# Tuning an antibody against a Mesorhizobium XRE family regulator

A leucine on one helix of the target lay against three heavy-chain side chains in the starting model. That target was an XRE family transcriptional regulator from an unclassified Mesorhizobium, possibly a single domain of it, and the binder was an antibody Fv. All structures were modelled, and computation rather than measurement decided whether a substitution helped, hurt or left binding unchanged.

Target sequence: MQSTDIIDTVNAVLRSTRTRQRELAEFCRVTQGHVSKVLSRKVPPSAGLEADLADWLVKADSTATASGSELEEAMSRLRNAPEEHRMHILHILNNLSALV

Starting antibody: VH: DVQLQESGPSLVKPSQTLSLTCSVTGDSVSSRLWSWIRKFPGNRLEYMGFVEYTGYTYYNPSLKSRISITRDTSKNQYYLDLNSVTTEDTATYYCANGRMDYWGQGTLVTVSA VL: DIVLTQSPATLSVTPGNSVSLSCRASQSVDIDLHWYQQKSHESPRLLIKYASSRMSGIPSRFSGSGSGTDFTLSINSVETEDFGMYFCQQVETVTYTFGGGTKLEIK

Co-folded model of the target and the binder:
Amino acid sequence: MQSTDIIDTVNAVLRSTRTRQRELAEFCRVTQGHVSKVLSRKVPPSAGLEADLADWLVKADSTATASGSELEEAMSRLRNAPEEHRMHILHILNNLSALV
Amino acid sequence: DVQLQESGPSLVKPSQTLSLTCSVTGDSVSSRLWSWIRKFPGNRLEYMGFVEYTGYTYYNPSLKSRISITRDTSKNQYYLDLNSVTTEDTATYYCANGRMDYWGQGTLVTVSA
Amino acid sequence: DIVLTQSPATLSVTPGNSVSLSCRASQSVDIDLHWYQQKSHESPRLLIKYASSRMSGIPSRFSGSGSGTDFTLSINSVETEDFGMYFCQQVETVTYTFGGGTKLEIK
């Protein structure tokens, strides 16, 4: 028997992965306002959004664990980032280099 | 590293429930997402579903009336139950992690009278 | 469901030659396409994730390309350990689906 439903699960995973609702909304290709309403149970998710949320759960799990592999996964995503994000990535990397 | 190992019967009769166990070492069943996949004779692969760490399950719609994926965190195991099997369920069954970069060795289950 | 059609079904090659394996999707999957290798008596091994990102430990002779509906796995200078089955998988939408596979065999 399932112990939680998709909304409870997504909220828990957002918290544990420290993912912002905006990022989830971008993944699901919906507005942040719509995600907020769905996650607060003000509106039910469409069948399409439910599928996107389930897919997101798989992809969020594919993010590295809290161990050292989290950094390795982050570097892999950066190397594979679409070209249109290149300048944003370079800006982030410059900010990180200031921390060391 | 993560290791997964399937276990269960290799022969099941039609109309019975196929029950398999995946034993996990090197990671915790209670902290990750875990999947079942099967490969039919003729090399057709089918994603069956997952259980994730809060207890939510996703099932392939083609199986959802017959499939159950559960876990026992104290044994670090998760399970596949497939009800009312027919010969069309004969396949090699694999457990895998969410990224599907770690797979068990697979177990052939034959459904035959 | 998104149908993935792999071609050819069987590809015979002499070691040292290069090959390309095709995976075609019934609708766009963007870059959400993975490639697996499965040798006899082994479980599938993830080679390429997200169309072109080679997994750690996979030889550089393997490369992936494509987006949308047409994807290619290339193996430059095939080695004897490369023979086996190759599957593509879409991860754009749950439920995930696999292609029917290409068998790579010695000519």

Residues are numbered sequentially along each chain. Every round modified the best design so far, called the reference, and was compared with it.

Round 1. Isoleucine was put in place of heavy Gly98 in CDR-H3, which grazed target Val58, Asp61 and Ser62. The variant ranked far lower. No reliable pose emerged, and a plausible reading is that this spot had no room for a branched side chain.

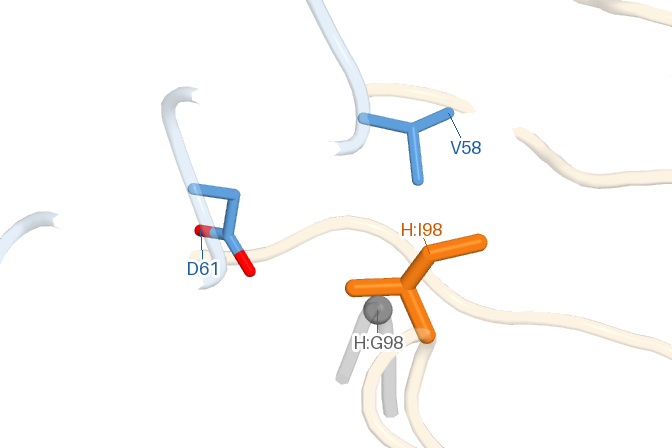
Isoleucine (orange) in place of heavy Gly98 (gray), with target Val58 and Asp61 (blue). Only one of the repeated predictions is pictured each time, with dashes for its possible hydrogen bonds; some don't hold up in repeat predictions, and the text doesn't count them.

Round 2. Glutamine replaced heavy Tyr56 in CDR-H2, and tryptophan replaced light Tyr96 in CDR-L3. The first tyrosine had packed against target Asp5, Ile6, Thr9 and Leu57; the second had touched target Val58 and hydrogen-bonded to Asp55. The modelled interaction got much weaker, and the pose was uncertain. Glutamine lacks a ring and tryptophan lacks a hydroxyl, so either could have been responsible.

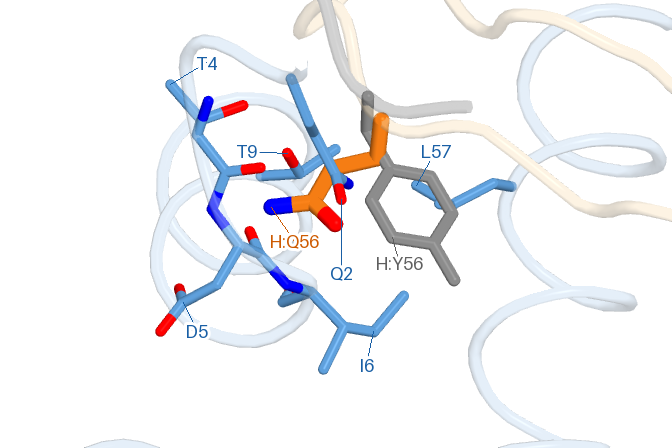
Glutamine in place of heavy Tyr56, overlaid on the earlier pose, with target Asp5, Ile6, Thr9 and Leu57.

Round 3. The same two tyrosines, with the same contacts, gave way to histidine at heavy 56 and phenylalanine at light 96. This pair was predicted to impair binding severely, and it could not be placed with confidence. Keeping both positions aromatic was not enough, perhaps because histidine covers less surface or because phenylalanine cannot hydrogen-bond to target Asp55.

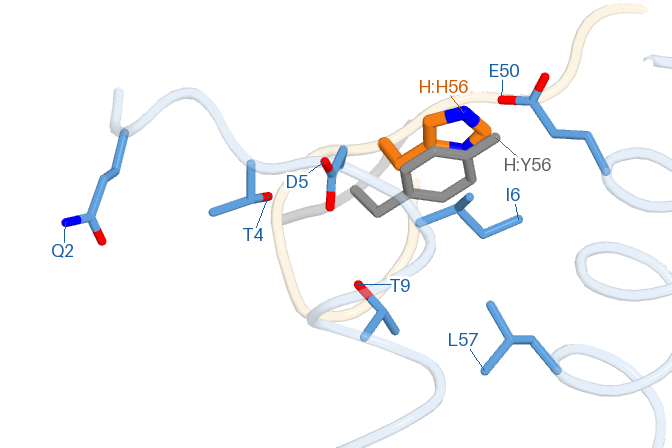
Histidine in place of heavy Tyr56, with target residues including Asp5, Ile6, Thr9 and Leu57.

Round 4. Lysine went in place of heavy Leu33 in CDR-H1, and glutamate in place of light Val91 in CDR-L3. The leucine had rested on target Leu57, Val58 and Asp61, with a backbone hydrogen bond to Asp61, while the valine had packed and hydrogen-bonded against target Lys59. The design ranked lower. No dependable pose showed why, though trading two hydrophobic side chains for charges may have cost packing.

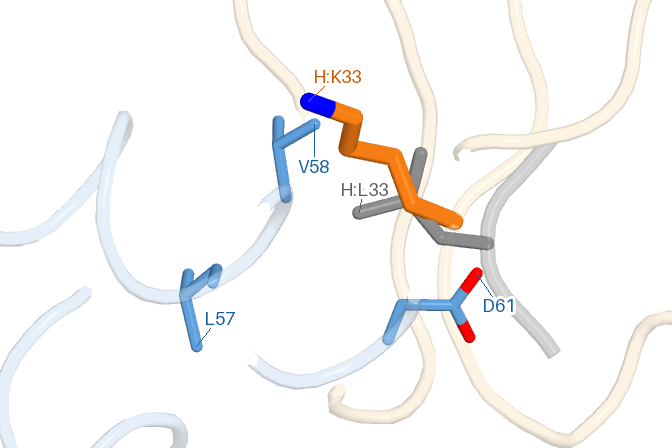
Lysine in place of heavy Leu33, overlaid on the earlier pose, with target Leu57, Val58 and Asp61.

Round 5. Lysine in place of heavy Leu33 was paired with glutamine in place of light Lys49, a framework residue with no lasting target contact. Predicted binding weakened, again without a trustworthy pose. Suspicion fell on the heavy substitution shared with round 4, although neither round isolated it.

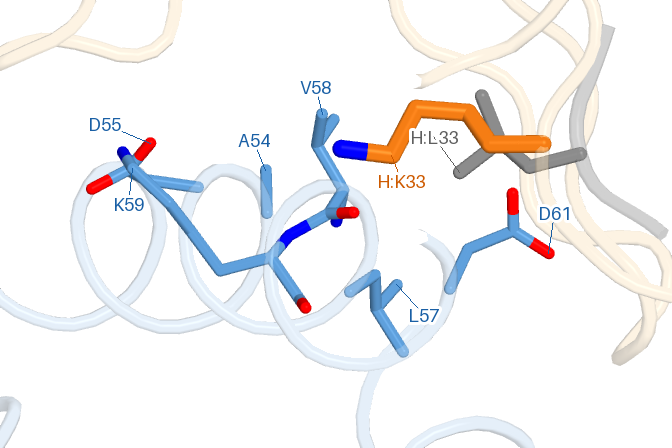
Lysine in place of heavy Leu33, overlaid on the earlier pose, with target residues including Leu57, Val58 and Asp61.

Round 6. Tyrosine replaced heavy Glu52 in CDR-H2, which had touched only target Thr9, and threonine replaced light Ser53 in CDR-L2, which had no steady contact. The modelled interaction got much stronger, and this became the reference. Heavy Tyr52 spanned target Thr9, Val13, Leu57 and Asp61 and hydrogen-bonded to the Leu57 backbone, while light Thr53 stayed out of contact. The pose shifted: heavy Thr54 gained a backbone hydrogen bond to target Thr4, heavy Tyr53 lost its hold on target Val13 and Ser16, and light Asp30 lost a salt bridge to target Arg29. A ring probably suited this largely nonpolar patch better than a carboxylate, though the tyrosine was not tested alone.

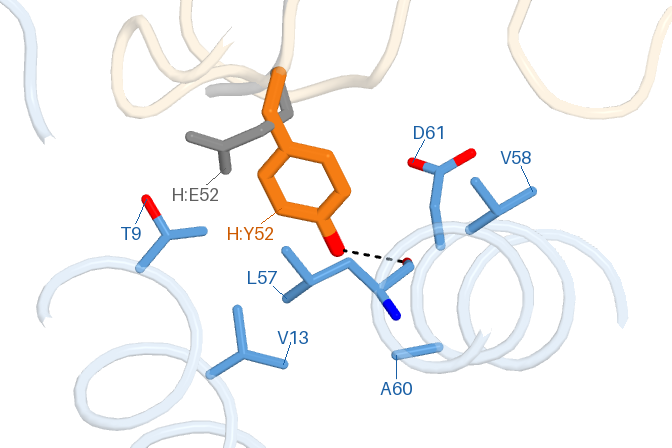
Tyrosine in place of heavy Glu52, with target residues including Thr9, Val13, Leu57 and Asp61.

Round 7. Lysine was put in place of light Thr93 in CDR-L3, which only brushed target Asp55. The variant ranked higher and was carried forward. The lysine formed salt bridges with target Asp52 and Asp55, so charge complementarity was the likely benefit. Light Val94 also gained a backbone hydrogen bond to Asp55, while light Val91 lost its bond to target Lys59.

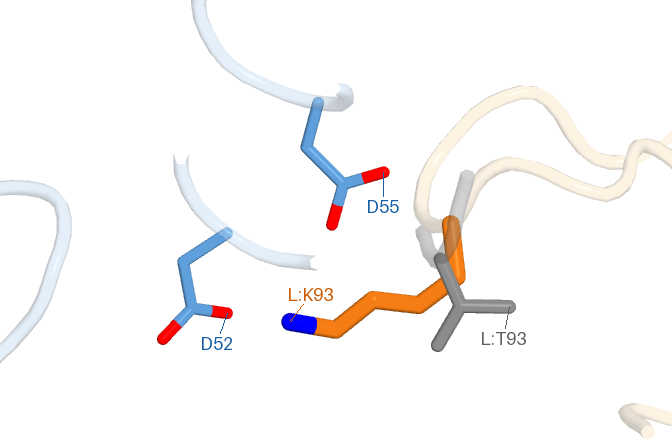
Lysine in place of light Thr93, with target Asp52 and Asp55.

Round 8. Lysine alone replaced heavy Leu33, which now packed on target Val58 and Asp61 and retained its backbone hydrogen bond. Binding was predicted to suffer greatly. The lysine barely reached either residue, and heavy Tyr52 lost its contacts with target Leu57. New light-chain salt bridges to target Lys59 did not compensate. The position appeared to need hydrophobic packing more than a charge near Asp61.

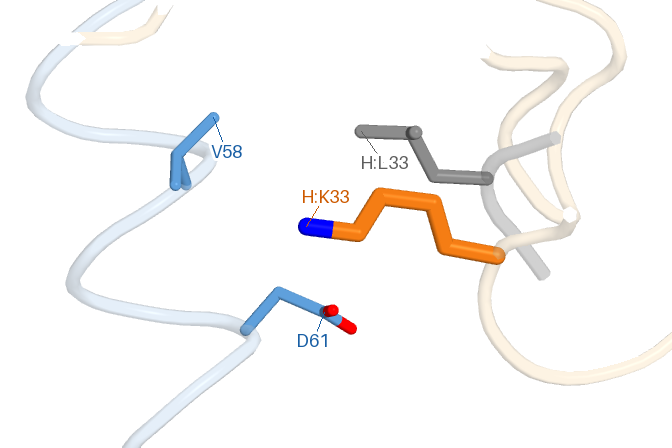
Lysine in place of heavy Leu33, with target Val58 and Asp61.

Round 9. Arginine went in place of heavy Tyr53 in CDR-H2, which was back against target Val13, and lysine in place of light Glu92 in CDR-L3, which skimmed target Asp55. Together they were predicted to improve binding, giving a new reference. The arginine only grazed target Val13 and Ser16, and the lysine sat near the like-charged target Arg29, so neither explained the gain directly. It may have arisen elsewhere: light Asp32 paired with target Lys59, and light Tyr96 regained its hydrogen bond to Asp55, although light Lys93 lost its bridge to that aspartate.

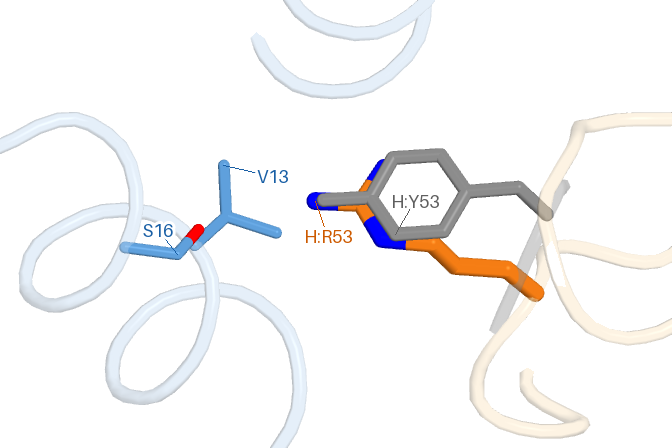
Arginine in place of heavy Tyr53, with target Val13 and Ser16.

Round 10. Leucine replaced light Lys92, the residue lying close to target Arg29. The design ranked lower. The leucine made only glancing contact with target Asp55 and Lys59. Removing an apparent repulsion had not helped, and the contacts did not explain why.

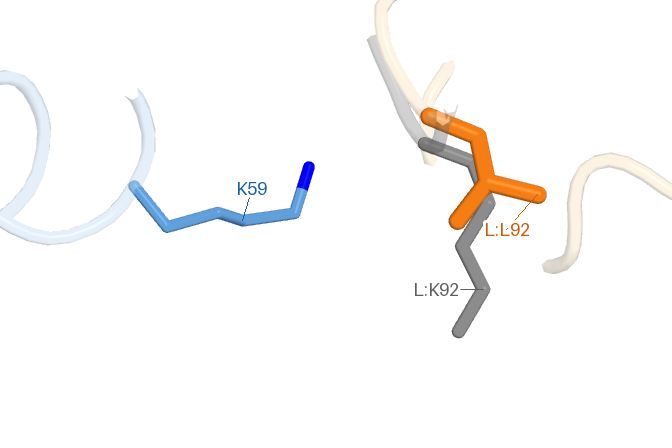
Leucine in place of light Lys92, with target Lys59.

Round 11. Tyrosine was put in place of heavy Gly55 in CDR-H2, which lightly touched target Ser3 and Thr4. The modelled interaction weakened sharply. The ring merely brushed target Met1, Asp5 and Thr9, and the pose moved, breaking the hydrogen bonds from heavy Tyr52 to target Leu57 and from heavy Thr54 to target Thr9. The loop probably needed glycine's small size or backbone freedom.

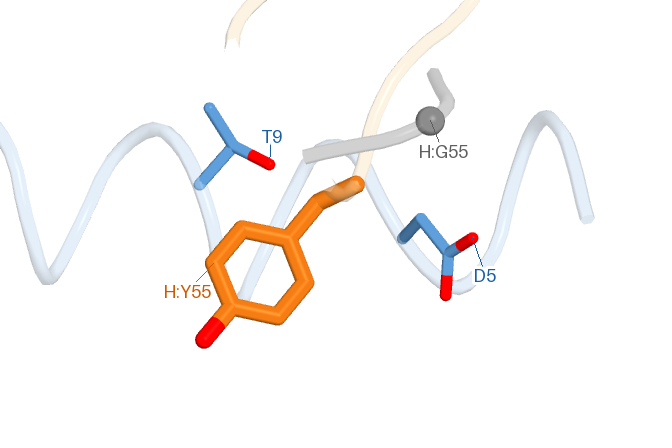
Tyrosine in place of heavy Gly55, with target Asp5 and Thr9.

Round 12. Glutamine replaced heavy Arg99 in CDR-H3, which packed on target Ser62 and hydrogen-bonded to its backbone. Arginine replaced light Tyr96, the partner of target Asp55 and Val58. The variant ranked far lower. The glutamine scarcely touched target Ser62 and Thr65, and the arginine grazed Val58 without pairing with Asp55. Losing both hydrogen bonds and their associated packing likely did the damage.

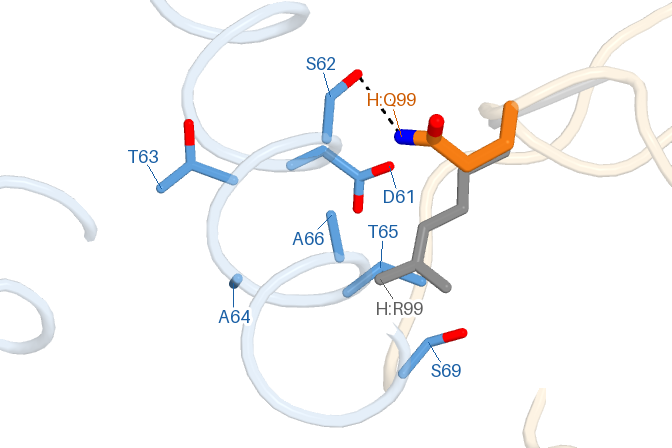
Glutamine in place of heavy Arg99, with the target stretch from Asp61 to Ala66 and Ser69.

Round 13. Glutamine again went in place of heavy Arg99, the partner of target Ser62, now with glutamate in place of light Ser52, a CDR-L2 residue without steady contact. The pair was predicted to impair binding. The glutamine packed on Ser62 but lacked the hydrogen bond, a plausible cause since the glutamate stayed off the target. The milder loss than in round 12 suggested that replacing light Tyr96 had added to the cost there.

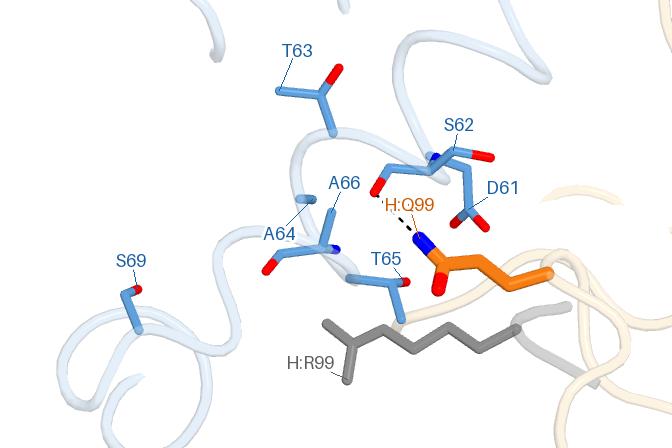
Glutamine in place of heavy Arg99, with target Ser62 and its neighbours, including Asp61 and Thr65.

Round 14. Tyrosine replaced heavy Leu33, which lay against target Val58 and Asp61, and lysine replaced light Tyr50 in CDR-L2, which brushed target Lys59 and Ser62. The modelled interaction got weaker. The new tyrosine kept the packing but not the backbone hydrogen bond, and the lysine found no stable partner. In a shifted pose, heavy Arg53 gained a salt bridge to target Asp61 while heavy Arg99 lost its packing on Ser62. The larger ring may have displaced the antibody, but the two effects could not be separated.

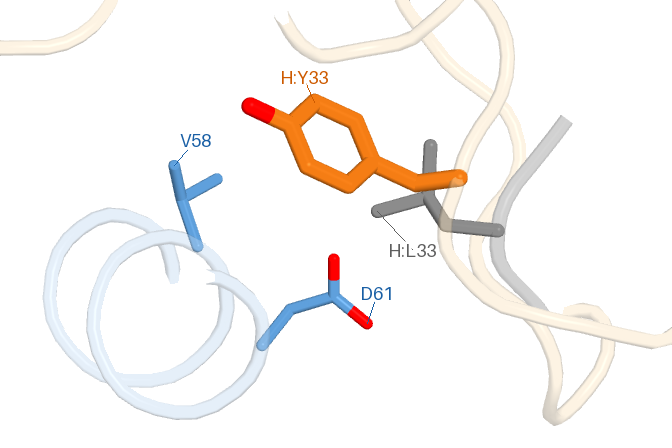
Tyrosine in place of heavy Leu33, with target Val58 and Asp61.

Round 15. Tryptophan was put in place of heavy Tyr58 in CDR-H2, which had no persistent target contact. The ranking was essentially unchanged, and the reference stayed. The tryptophan just reached target Ala54, while light Lys93 lost its salt bridge to target Asp52. Extra bulk at this edge seemed to offer little.

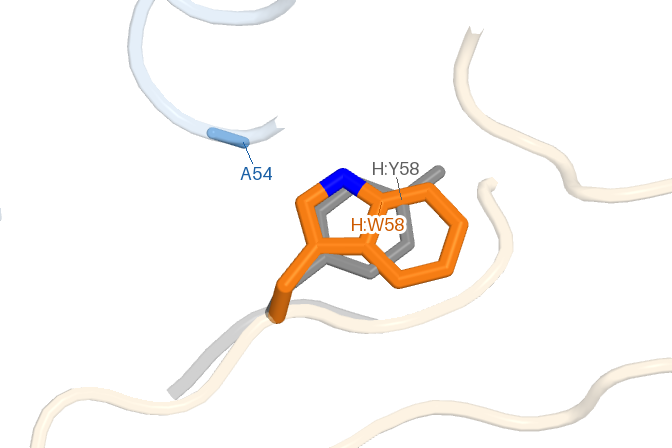
Tryptophan in place of heavy Tyr58, with target Ala54.

The best design overall came from round 9 and carried heavy Tyr52 and Arg53 with light Thr53, Lys92 and Lys93. It ranked far higher than the start, and its predicted interface was confident.

Final antibody: VH: DVQLQESGPSLVKPSQTLSLTCSVTGDSVSSRLWSWIRKFPGNRLEYMGFVYRTGYTYYNPSLKSRISITRDTSKNQYYLDLNSVTTEDTATYYCANGRMDYWGQGTLVTVSA VL: DIVLTQSPATLSVTPGNSVSLSCRASQSVDIDLHWYQQKSHESPRLLIKYASTRMSGIPSRFSGSGSGTDFTLSINSVETEDFGMYFCQQVKKVTYTFGGGTKLEIK

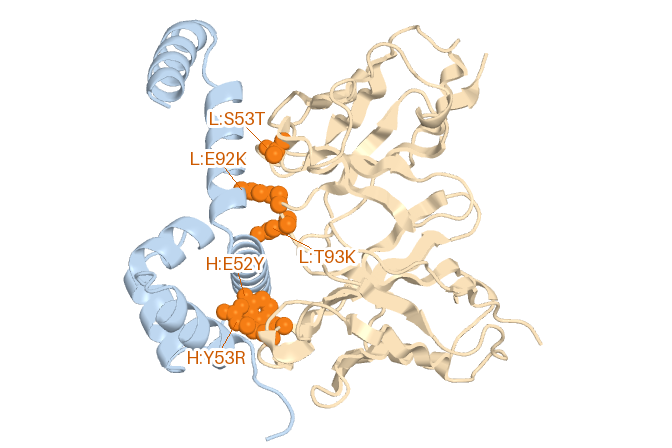
The final complex, with the target pale blue, the antibody pale orange and the side chains that differ from the start as orange spheres.

The predictions favored covering target Ile6, Thr9, Val13 and Leu57 with tyrosines at heavy 52 and 56, supported by heavy Thr54 hydrogen-bonding to Thr4 and Thr9. Along the target helix from Asp52 to Ser62, they favored leucine at heavy 33 and phenylalanine at heavy 50 against Val58, tyrosine at light 96 bonding to Asp55, and arginine at heavy 99 reaching the Ser62 backbone. Complementary charges completed the interface, with light Lys93 facing target Asp52 and light Asp32 facing target Lys59. Lysine also outranked leucine at light 92, for reasons that remained unclear. The models argued against bulky residues at heavy Gly55 and Gly98, against lysine at heavy 33 and, less certainly because they changed only in pairs, against replacing heavy Tyr56, heavy Arg99 or light Tyr96.